The binder, an antibody Fv, covers the exposed strands of its target and reaches onto a neighboring helix and the surrounding loops. That target is a POTRA domain of chloroplastic outer envelope protein 80 from Arabidopsis thaliana.

Target sequence: AEVNNISIRFLDRKTGEPTKGKTSPETILRQLTTKKGQVYSMLQGKRDVDTVLAMGIMEDVSIIPQPAGDSGKVDLIMNCVER

Starting design: VH: EVQLVQSGAEVKKPGESLKISCKGSGYTFKYYSIGWVRQMPGKGLEWMGIIYLEDSRTRYSPSFQGQVTISADKSITTAYLQWSSLKASDTAMYYCARYAPIGGRTYDYWGQGTLVTVSS VL: DIVMTQTPLSSPVTLGQPASISCRSSQSLEISKLSSALSWLQQRPGQPPRLLIYKASNRASGVPDRFSGSGAGTDFTLKISRVEAEDVGVYYCMQDVWFVATFGGGTKVEIK

Predicted complex (target, then binder):
Amino acid sequence: AEVNNISIRFLDRKTGEPTKGKTSPETILRQLTTKKGQVYSMLQGKRDVDTVLAMGIMEDVSIIPQPAGDSGKVDLIMNCVER
Amino acid sequence: EVQLVQSGAEVKKPGESLKISCKGSGYTFKYYSIGWVRQMPGKGLEWMGIIYLEDSRTRYSPSFQGQVTISADKSITTAYLQWSSLKASDTAMYYCARYAPIGGRTYDYWGQGTLVTVSS
Amino acid sequence: DIVMTQTPLSSPVTLGQPASISCRSSQSLEISKLSSALSWLQQRPGQPPRLLIYKASNRASGVPDRFSGSGAGTDFTLKISRVEAEDVGVYYCMQDVWFVATFGGGTKVEIK
């Protein structure tokens, strides 16, 4: 599936609900090899998660793909739990 | 305490419509997703589909695409599974489950199940 | 589609003895260097499924430490170190690497 959008979501480590992060989402996004308009690769996504974890400021990182409406594309949400 | 409470058992005839419900409580409903799982008598678990509650997008297993409709009413923290025309082969237990992106990327809480019996 | 294959189909076990259940996926379930999108569910007779293990090895809240998960990539194991009467039921592995979940066929654990 083609990537429609990539977004960063910060999650509270105690409650698991969305929170305002300390890290700029742009700082995280520019580390990613996965880009809007590319066909999403699970291998590439795994490498991107590892890259963000290697920044040393995250306790947990994962990518959650979701359908982008009826487009046949995928939206990617990167869930980040900061240290 | 997180709970998913499903509507009660149903006995129906082929051709009838049905809408069953799954009410979530104890958490912020819109930040999670609800999946539906079928278990036919004596059989294993089959994933049917999911609704992403933040924007109401749905995704269906190919086996269930066009066979059921998944929806939600966020104002009453409830997800639904519905059939327009039941078949005898729809006789099964139906579970809803909350998808948790945190801590596991998995279905962490399950409803008690709704038994649907479709017989002539 | 990712196919999940569980073995054995049935695992009769003497009380107090270990049980081991295997799950194999047709594709890698790795989501990072250190985690895989593999969960284990328990379904006791007449009850809904219950999450036991997520990300291959993490116990869900309230799950006794006699349950442990291991494995990575395509090959995963659930172990019960000392089977108790309450552990009777069917155990399922489940993956959700994409937003489409897939279950293994289940393993029935029973007391013999």

All structures and outcomes here are computed predictions, not experimental measurements. Numbering is sequential along each chain. Binder residues are marked heavy-chain or light-chain, and unmarked residues belong to the target.

## Trial 1: Heavy-chain 54 and 102

Heavy-chain Glu54Phe and Ile102Val come together. The glutamate forms a salt bridge with Arg9, and the isoleucine rests against Leu11 and Gly16. Relative to the starting design, the predicted effect is negative. The variant cannot be placed reliably on the target, so the lost charge pair and the shorter hydrophobic side chain both remain suspects.

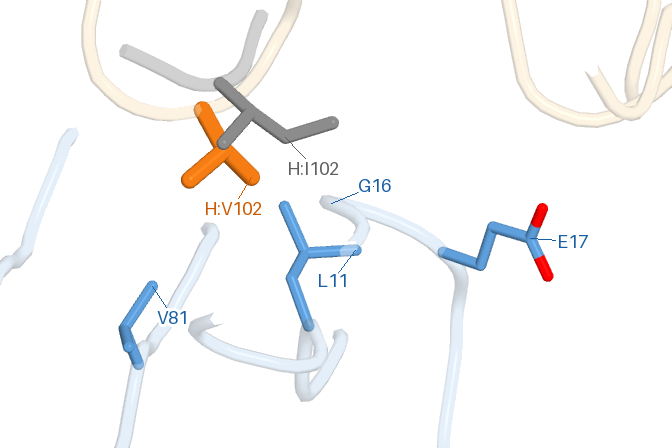
Heavy-chain Ile102Val near Leu11, Gly16 and Val81, with the old side chain gray, the new one orange and target residues blue. These views use one predicted model apiece and draw its polar contacts as dashes; the description keeps to bonds found in a majority of the models.

## Trial 2: Heavy-chain 57

Heavy-chain Arg57Tyr replaces a CDR-H2 arginine that hydrogen-bonds to the Pro67 backbone, lies against Pro67 and Ala68, and pairs with Asp75. This has a negative predicted effect, and no dependable binding geometry emerges. Tyrosine probably cannot reproduce the flexible reach and positive charge that arginine offers here.

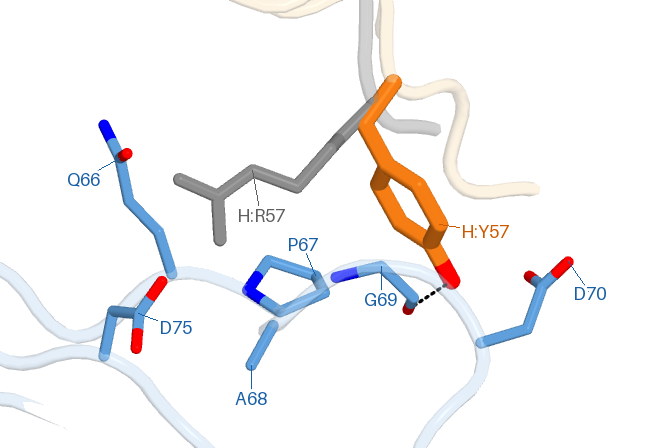
Heavy-chain Arg57Tyr beside Pro67, Ala68 and Asp75.

## Trial 3: Heavy-chain 54

Heavy-chain Glu54Asp shortens the salt-bridge partner of Arg9 by one methylene. The predicted effect is negative, with the binder's position left uncertain. Because the charge is preserved, the likely problem is reach: aspartate may hold its carboxylate too far from the arginine.

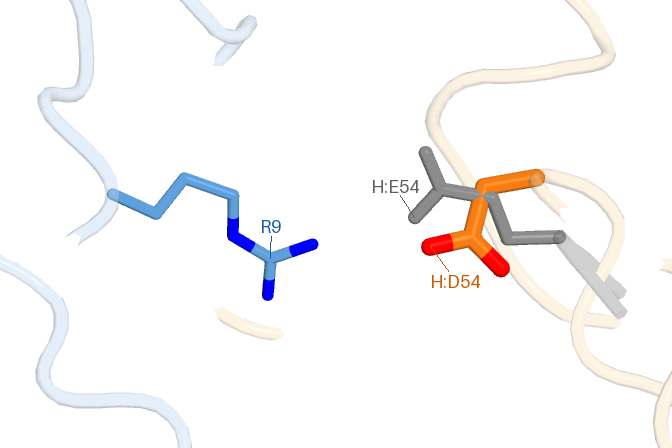
Heavy-chain Glu54Asp with Arg9.

## Trial 4: Heavy-chain 31 and 54

Heavy-chain Tyr31Gly removes a ring lying on Glu17 and Pro18, while heavy-chain Glu54Arg reverses the charge facing Arg9. Their predicted effect is negative, and the starting design remains the running best. There is no trustworthy complex to inspect, though lost packing and repulsion between arginines are both plausible.

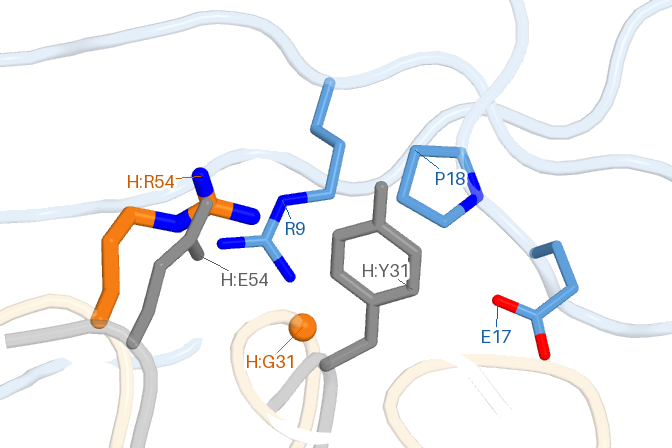
Heavy-chain Tyr31Gly and Glu54Arg with Arg9, Glu17 and Pro18.

## Trial 5: Heavy-chain 32

Heavy-chain Tyr32Phe takes the hydroxyl off a CDR-H1 ring that only grazes Thr15, Gly16 and Glu17. The predicted effect is positive, and this variant becomes the running best.

The phenylalanine settles against Gly16 and Glu17, and heavy-chain Thr28 gains a backbone hydrogen bond to Glu17. Farther away, light-chain Ser32 meets Val49 and light-chain Trp98 meets Val74. Without a hydroxyl to accommodate, the ring may let the target loop sit closer.

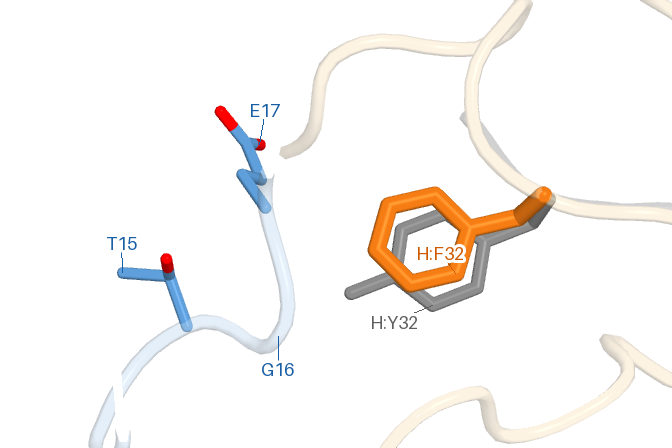
Heavy-chain Tyr32Phe alongside Thr15, Gly16 and Glu17.

## Trial 6: Heavy-chain 59 and light-chain 32

Heavy-chain Arg59Lys changes a residue now just brushing Pro67, and light-chain Ser32Gly removes the side chain touching Val49. Together they have a strongly negative predicted effect.

The lysine does pack against Pro67, and heavy-chain Pro101 reaches Leu11, but the glycine only skims the helix and light-chain Trp98 loses Val74. Glycine may loosen CDR-L1, although the two replacements cannot be separated.

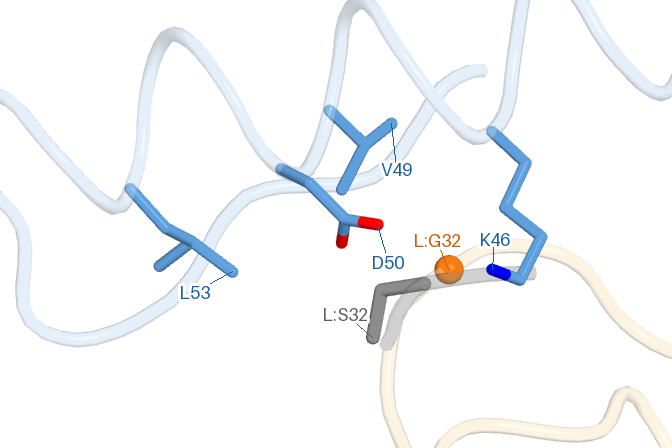
Light-chain Ser32Gly near Lys46, Val49, Asp50 and Leu53.

## Trial 7: Heavy-chain 54 and 103

Heavy-chain Glu54Lys replaces the partner of Arg9, and heavy-chain Gly103Glu adds a side chain where CDR-H3 lightly meets Asp60. The predicted effect is negative by a wide margin. No reliable arrangement results, but each replacement could bring like charges together: lysine with Arg9, glutamate with Asp60.

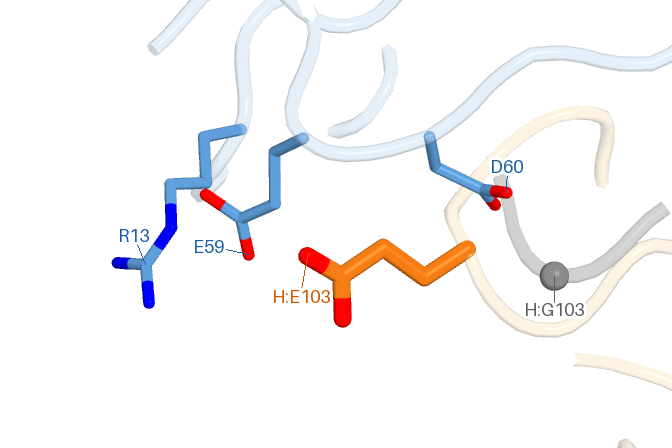
Heavy-chain Gly103Glu with Arg13, Glu59 and Asp60.

## Trial 8: Heavy-chain 102

Heavy-chain Ile102Pro alters a residue that now contacts Leu11, Arg13, Gly16 and Val81. The predicted effect is essentially neutral, and the running best keeps isoleucine. Proline retains Leu11 and Gly16, while heavy-chain Tyr31 slips off Glu17. A compact nonpolar residue seems sufficient here, even without the reach to Arg13 and Val81.

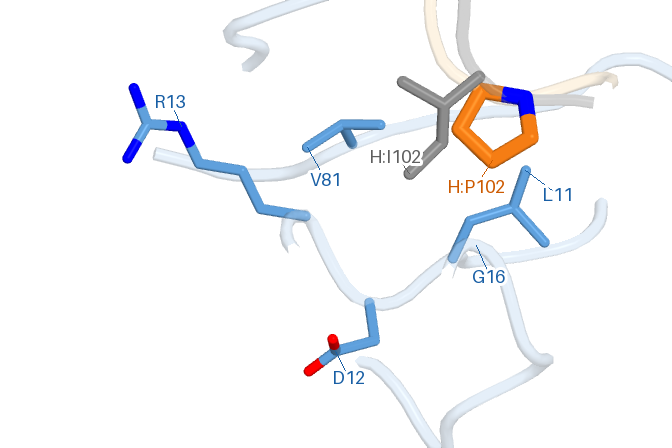
Heavy-chain Ile102Pro among Leu11, Arg13, Gly16 and Val81.

## Trial 9: Heavy-chain 31 and 57

Heavy-chain Tyr31Arg replaces the ring on Glu17 and Pro18. With it, heavy-chain Arg57His replaces the arginine engaging the Pro67 backbone, Gly69 and Asp75. A strongly negative predicted effect follows, and the docking is uncertain. Histidine is shorter and mostly uncharged, and arginine may cover Pro18 less well than a ring, so either could contribute.

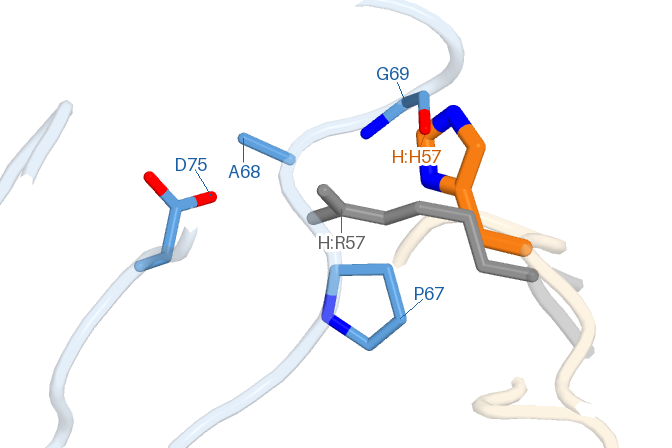
Heavy-chain Arg57His near Pro67, Gly69 and Asp75.

## Trial 10: Light-chain 32

Light-chain Ser32Asp puts a carboxylate where serine touches Val49. The predicted effect is strongly negative. With no well-defined complex, I can only infer that a larger, charged group fits poorly beside hydrophobic Val49 and acidic Asp50.

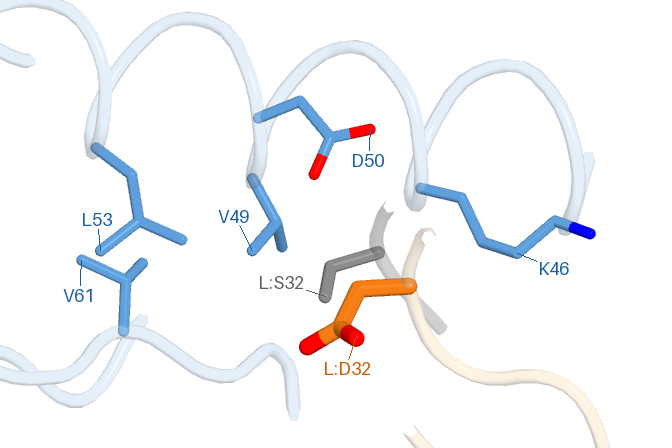
Light-chain Ser32Asp beside Lys46, Val49, Asp50 and Leu53.

## Trial 11: Heavy-chain 101 and light-chain 99

Heavy-chain Pro101Asn changes a proline resting on Gly16. Light-chain Phe99Leu changes a CDR-L3 ring spanning Pro65, Gln66, Pro67 and Val74. The pair has a strongly positive predicted effect, and both replacements enter the running best.

The asparagine hydrogen-bonds to Arg9 and the Gly16 backbone while packing against Leu11 and Gly16. The leucine keeps Pro65 and Gln66, and heavy-chain Ile102 lets go of Arg13 and Val81. The new hydrogen bonds are an attractive explanation, but a freer CDR-H3 backbone or the smaller leucine could matter as much.

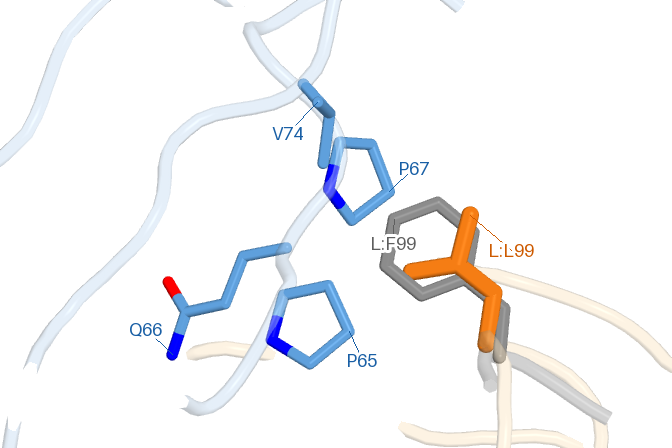
Light-chain Phe99Leu with Pro65, Gln66, Pro67 and Val74.

## Trial 12: Heavy-chain 52 and 99

Heavy-chain Tyr52Arg replaces a ring on Gln66 and Pro67, and heavy-chain Tyr99Trp enlarges one that scarcely reaches Ile64. Here the predicted effect is negative.

Tryptophan contacts Ile64, while the arginine keeps only Gln66 and brings its charge close to Arg9. Heavy-chain Thr28 loses its backbone bond to Glu17, and heavy-chain Asn101 trades Leu11 and its Gly16 hydrogen bond for a bond to Ser62. Repulsion, added bulk or both may be shifting the loops.

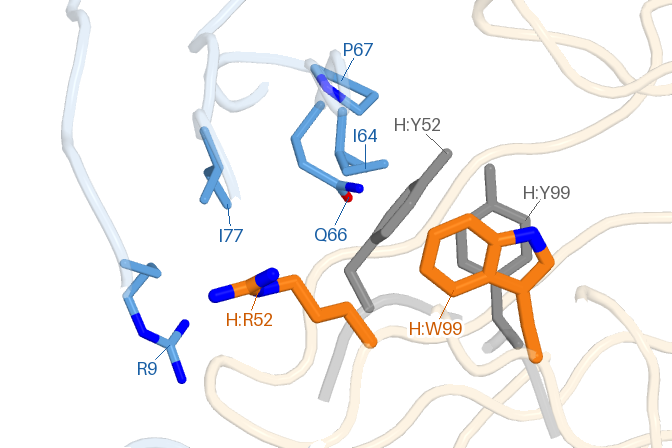
Heavy-chain Tyr52Arg and Tyr99Trp near Arg9, Ile64, Gln66 and Pro67.

## Trial 13: Heavy-chain 28 and 99

Heavy-chain Thr28Leu replaces a residue hydrogen-bonded to Glu17 through both backbone and side chain. Heavy-chain Tyr99Val removes the ring at the edge of Ile64. The predicted effect is positive, so both join the running best.

Leucine keeps the backbone bond and lies along Glu17, while valine makes no lasting target contact. Heavy-chain Asn101 gives up Leu11 and its Gly16 bond for Ile64, heavy-chain Ile102 regains Val81, and heavy-chain Arg105 bonds to the Pro65 backbone. Valine may give CDR-H3 room to resettle, but its share cannot be isolated.

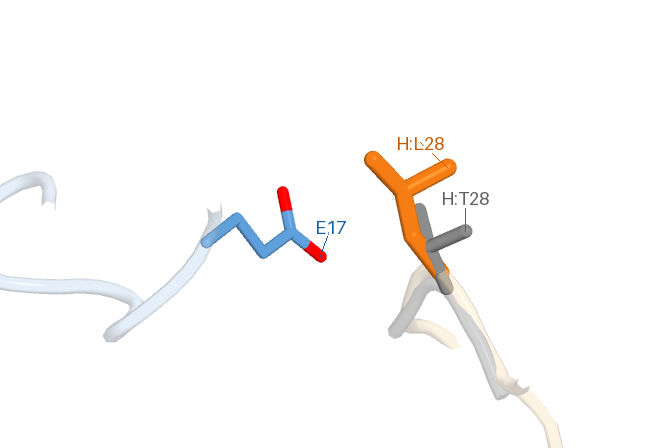
Heavy-chain Thr28Leu beside Glu17.

## Trial 14: Heavy-chain 57 and light-chain 99

Heavy-chain Arg57Glu reverses the charge of a residue now touching only Gly69. Light-chain Leu99Asn puts an amide where leucine covers Pro65, Gln66 and Pro67. The combined predicted effect is strongly negative, with no credible placement of the binder. Glutamate may be repelled by Asp75, and asparagine is probably a poor partner for the nonpolar proline rings.

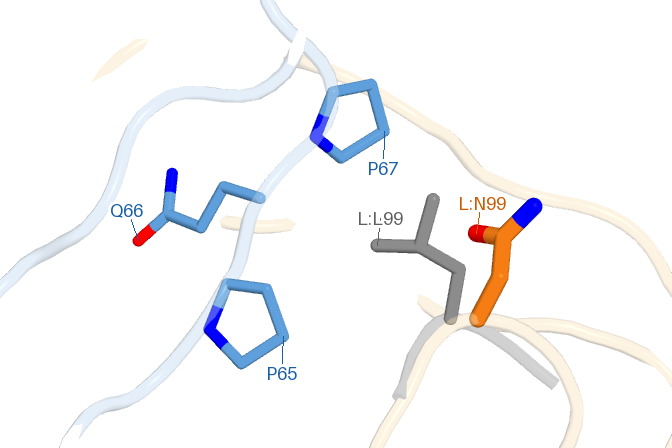
Light-chain Leu99Asn, laid onto the earlier design's pose, with Pro65, Gln66 and Pro67.

## Trial 15: Light-chain 32

Light-chain Ser32Tyr enlarges a residue now in glancing contact with Lys46, Val49, Asp50 and Leu53. Its predicted effect is strongly negative. The ring finds Met42 and Ile63, but light-chain Lys33 loses its backbone hydrogen bond to Asp50. The bulk probably displaces CDR-L1, in keeping with a snug site that suits serine.

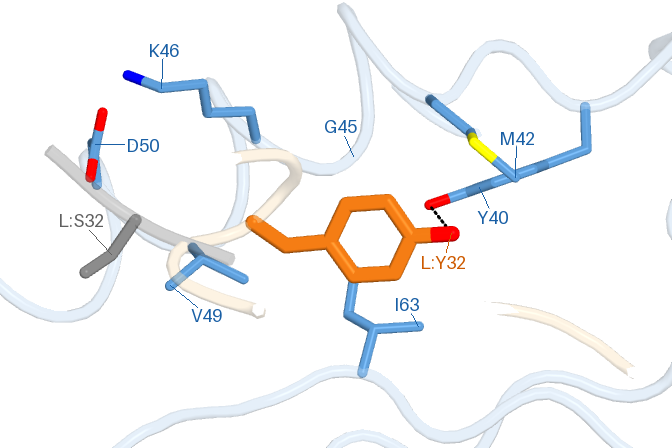
Light-chain Ser32Tyr among Met42, Val49, Asp50 and Ile63.

## What this target wants

The overall best is the design from trial 13, carrying heavy-chain Thr28Leu, Tyr32Phe, Tyr99Val and Pro101Asn with light-chain Phe99Leu. Against the start, the predicted effect is strongly positive, and the interface is modelled with confidence.

Its sequence: VH: EVQLVQSGAEVKKPGESLKISCKGSGYLFKYFSIGWVRQMPGKGLEWMGIIYLEDSRTRYSPSFQGQVTISADKSITTAYLQWSSLKASDTAMYYCARVANIGGRTYDYWGQGTLVTVSS VL: DIVMTQTPLSSPVTLGQPASISCRSSQSLEISKLSSALSWLQQRPGQPPRLLIYKASNRASGVPDRFSGSGAGTDFTLKISRVEAEDVGVYYCMQDVWLVATFGGGTKVEIK

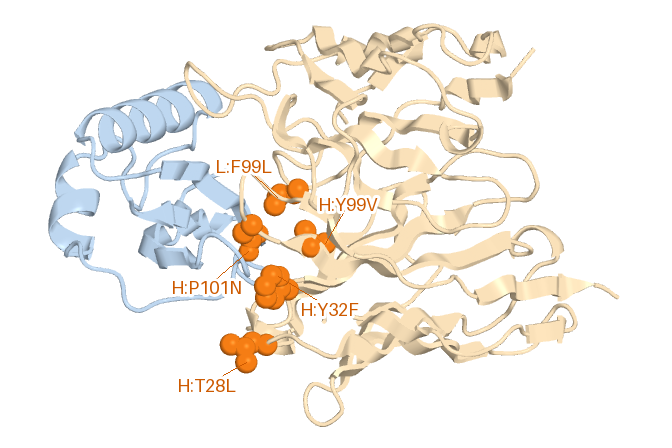
The whole final complex, with the target pale blue, the binder pale orange and side chains that differ from the start as orange spheres.

Along the loop from Gly16 to Pro18, the predictions favor nonpolar packing: phenylalanine at heavy-chain 32, probably a ring at heavy-chain 31, and leucine at heavy-chain 28 with its backbone bond intact. Over the strands, they favor a full-length glutamate at heavy-chain 54 facing Arg9, and accept isoleucine or proline at heavy-chain 102. Heavy-chain Asn101 and Val99, like heavy-chain Leu28, are supported only as members of pairs.

Around Pro65 to Gly69, the favored design has heavy-chain Tyr52 and Arg57 with hydrophobic light-chain Trp98 and Leu99, though this leucine also arrives in a pair. At the helix, it keeps a small serine at light-chain 32 beside the backbone bond to Asp50. Light-chain Trp98 and the salt bridge from light-chain Lys55 to Asp60 are never varied.

The predictions argue against bulk or negative charge at light-chain 32, against shortening heavy-chain Glu54 or replacing heavy-chain Arg57, and, on paired evidence, against positive charge near Arg9.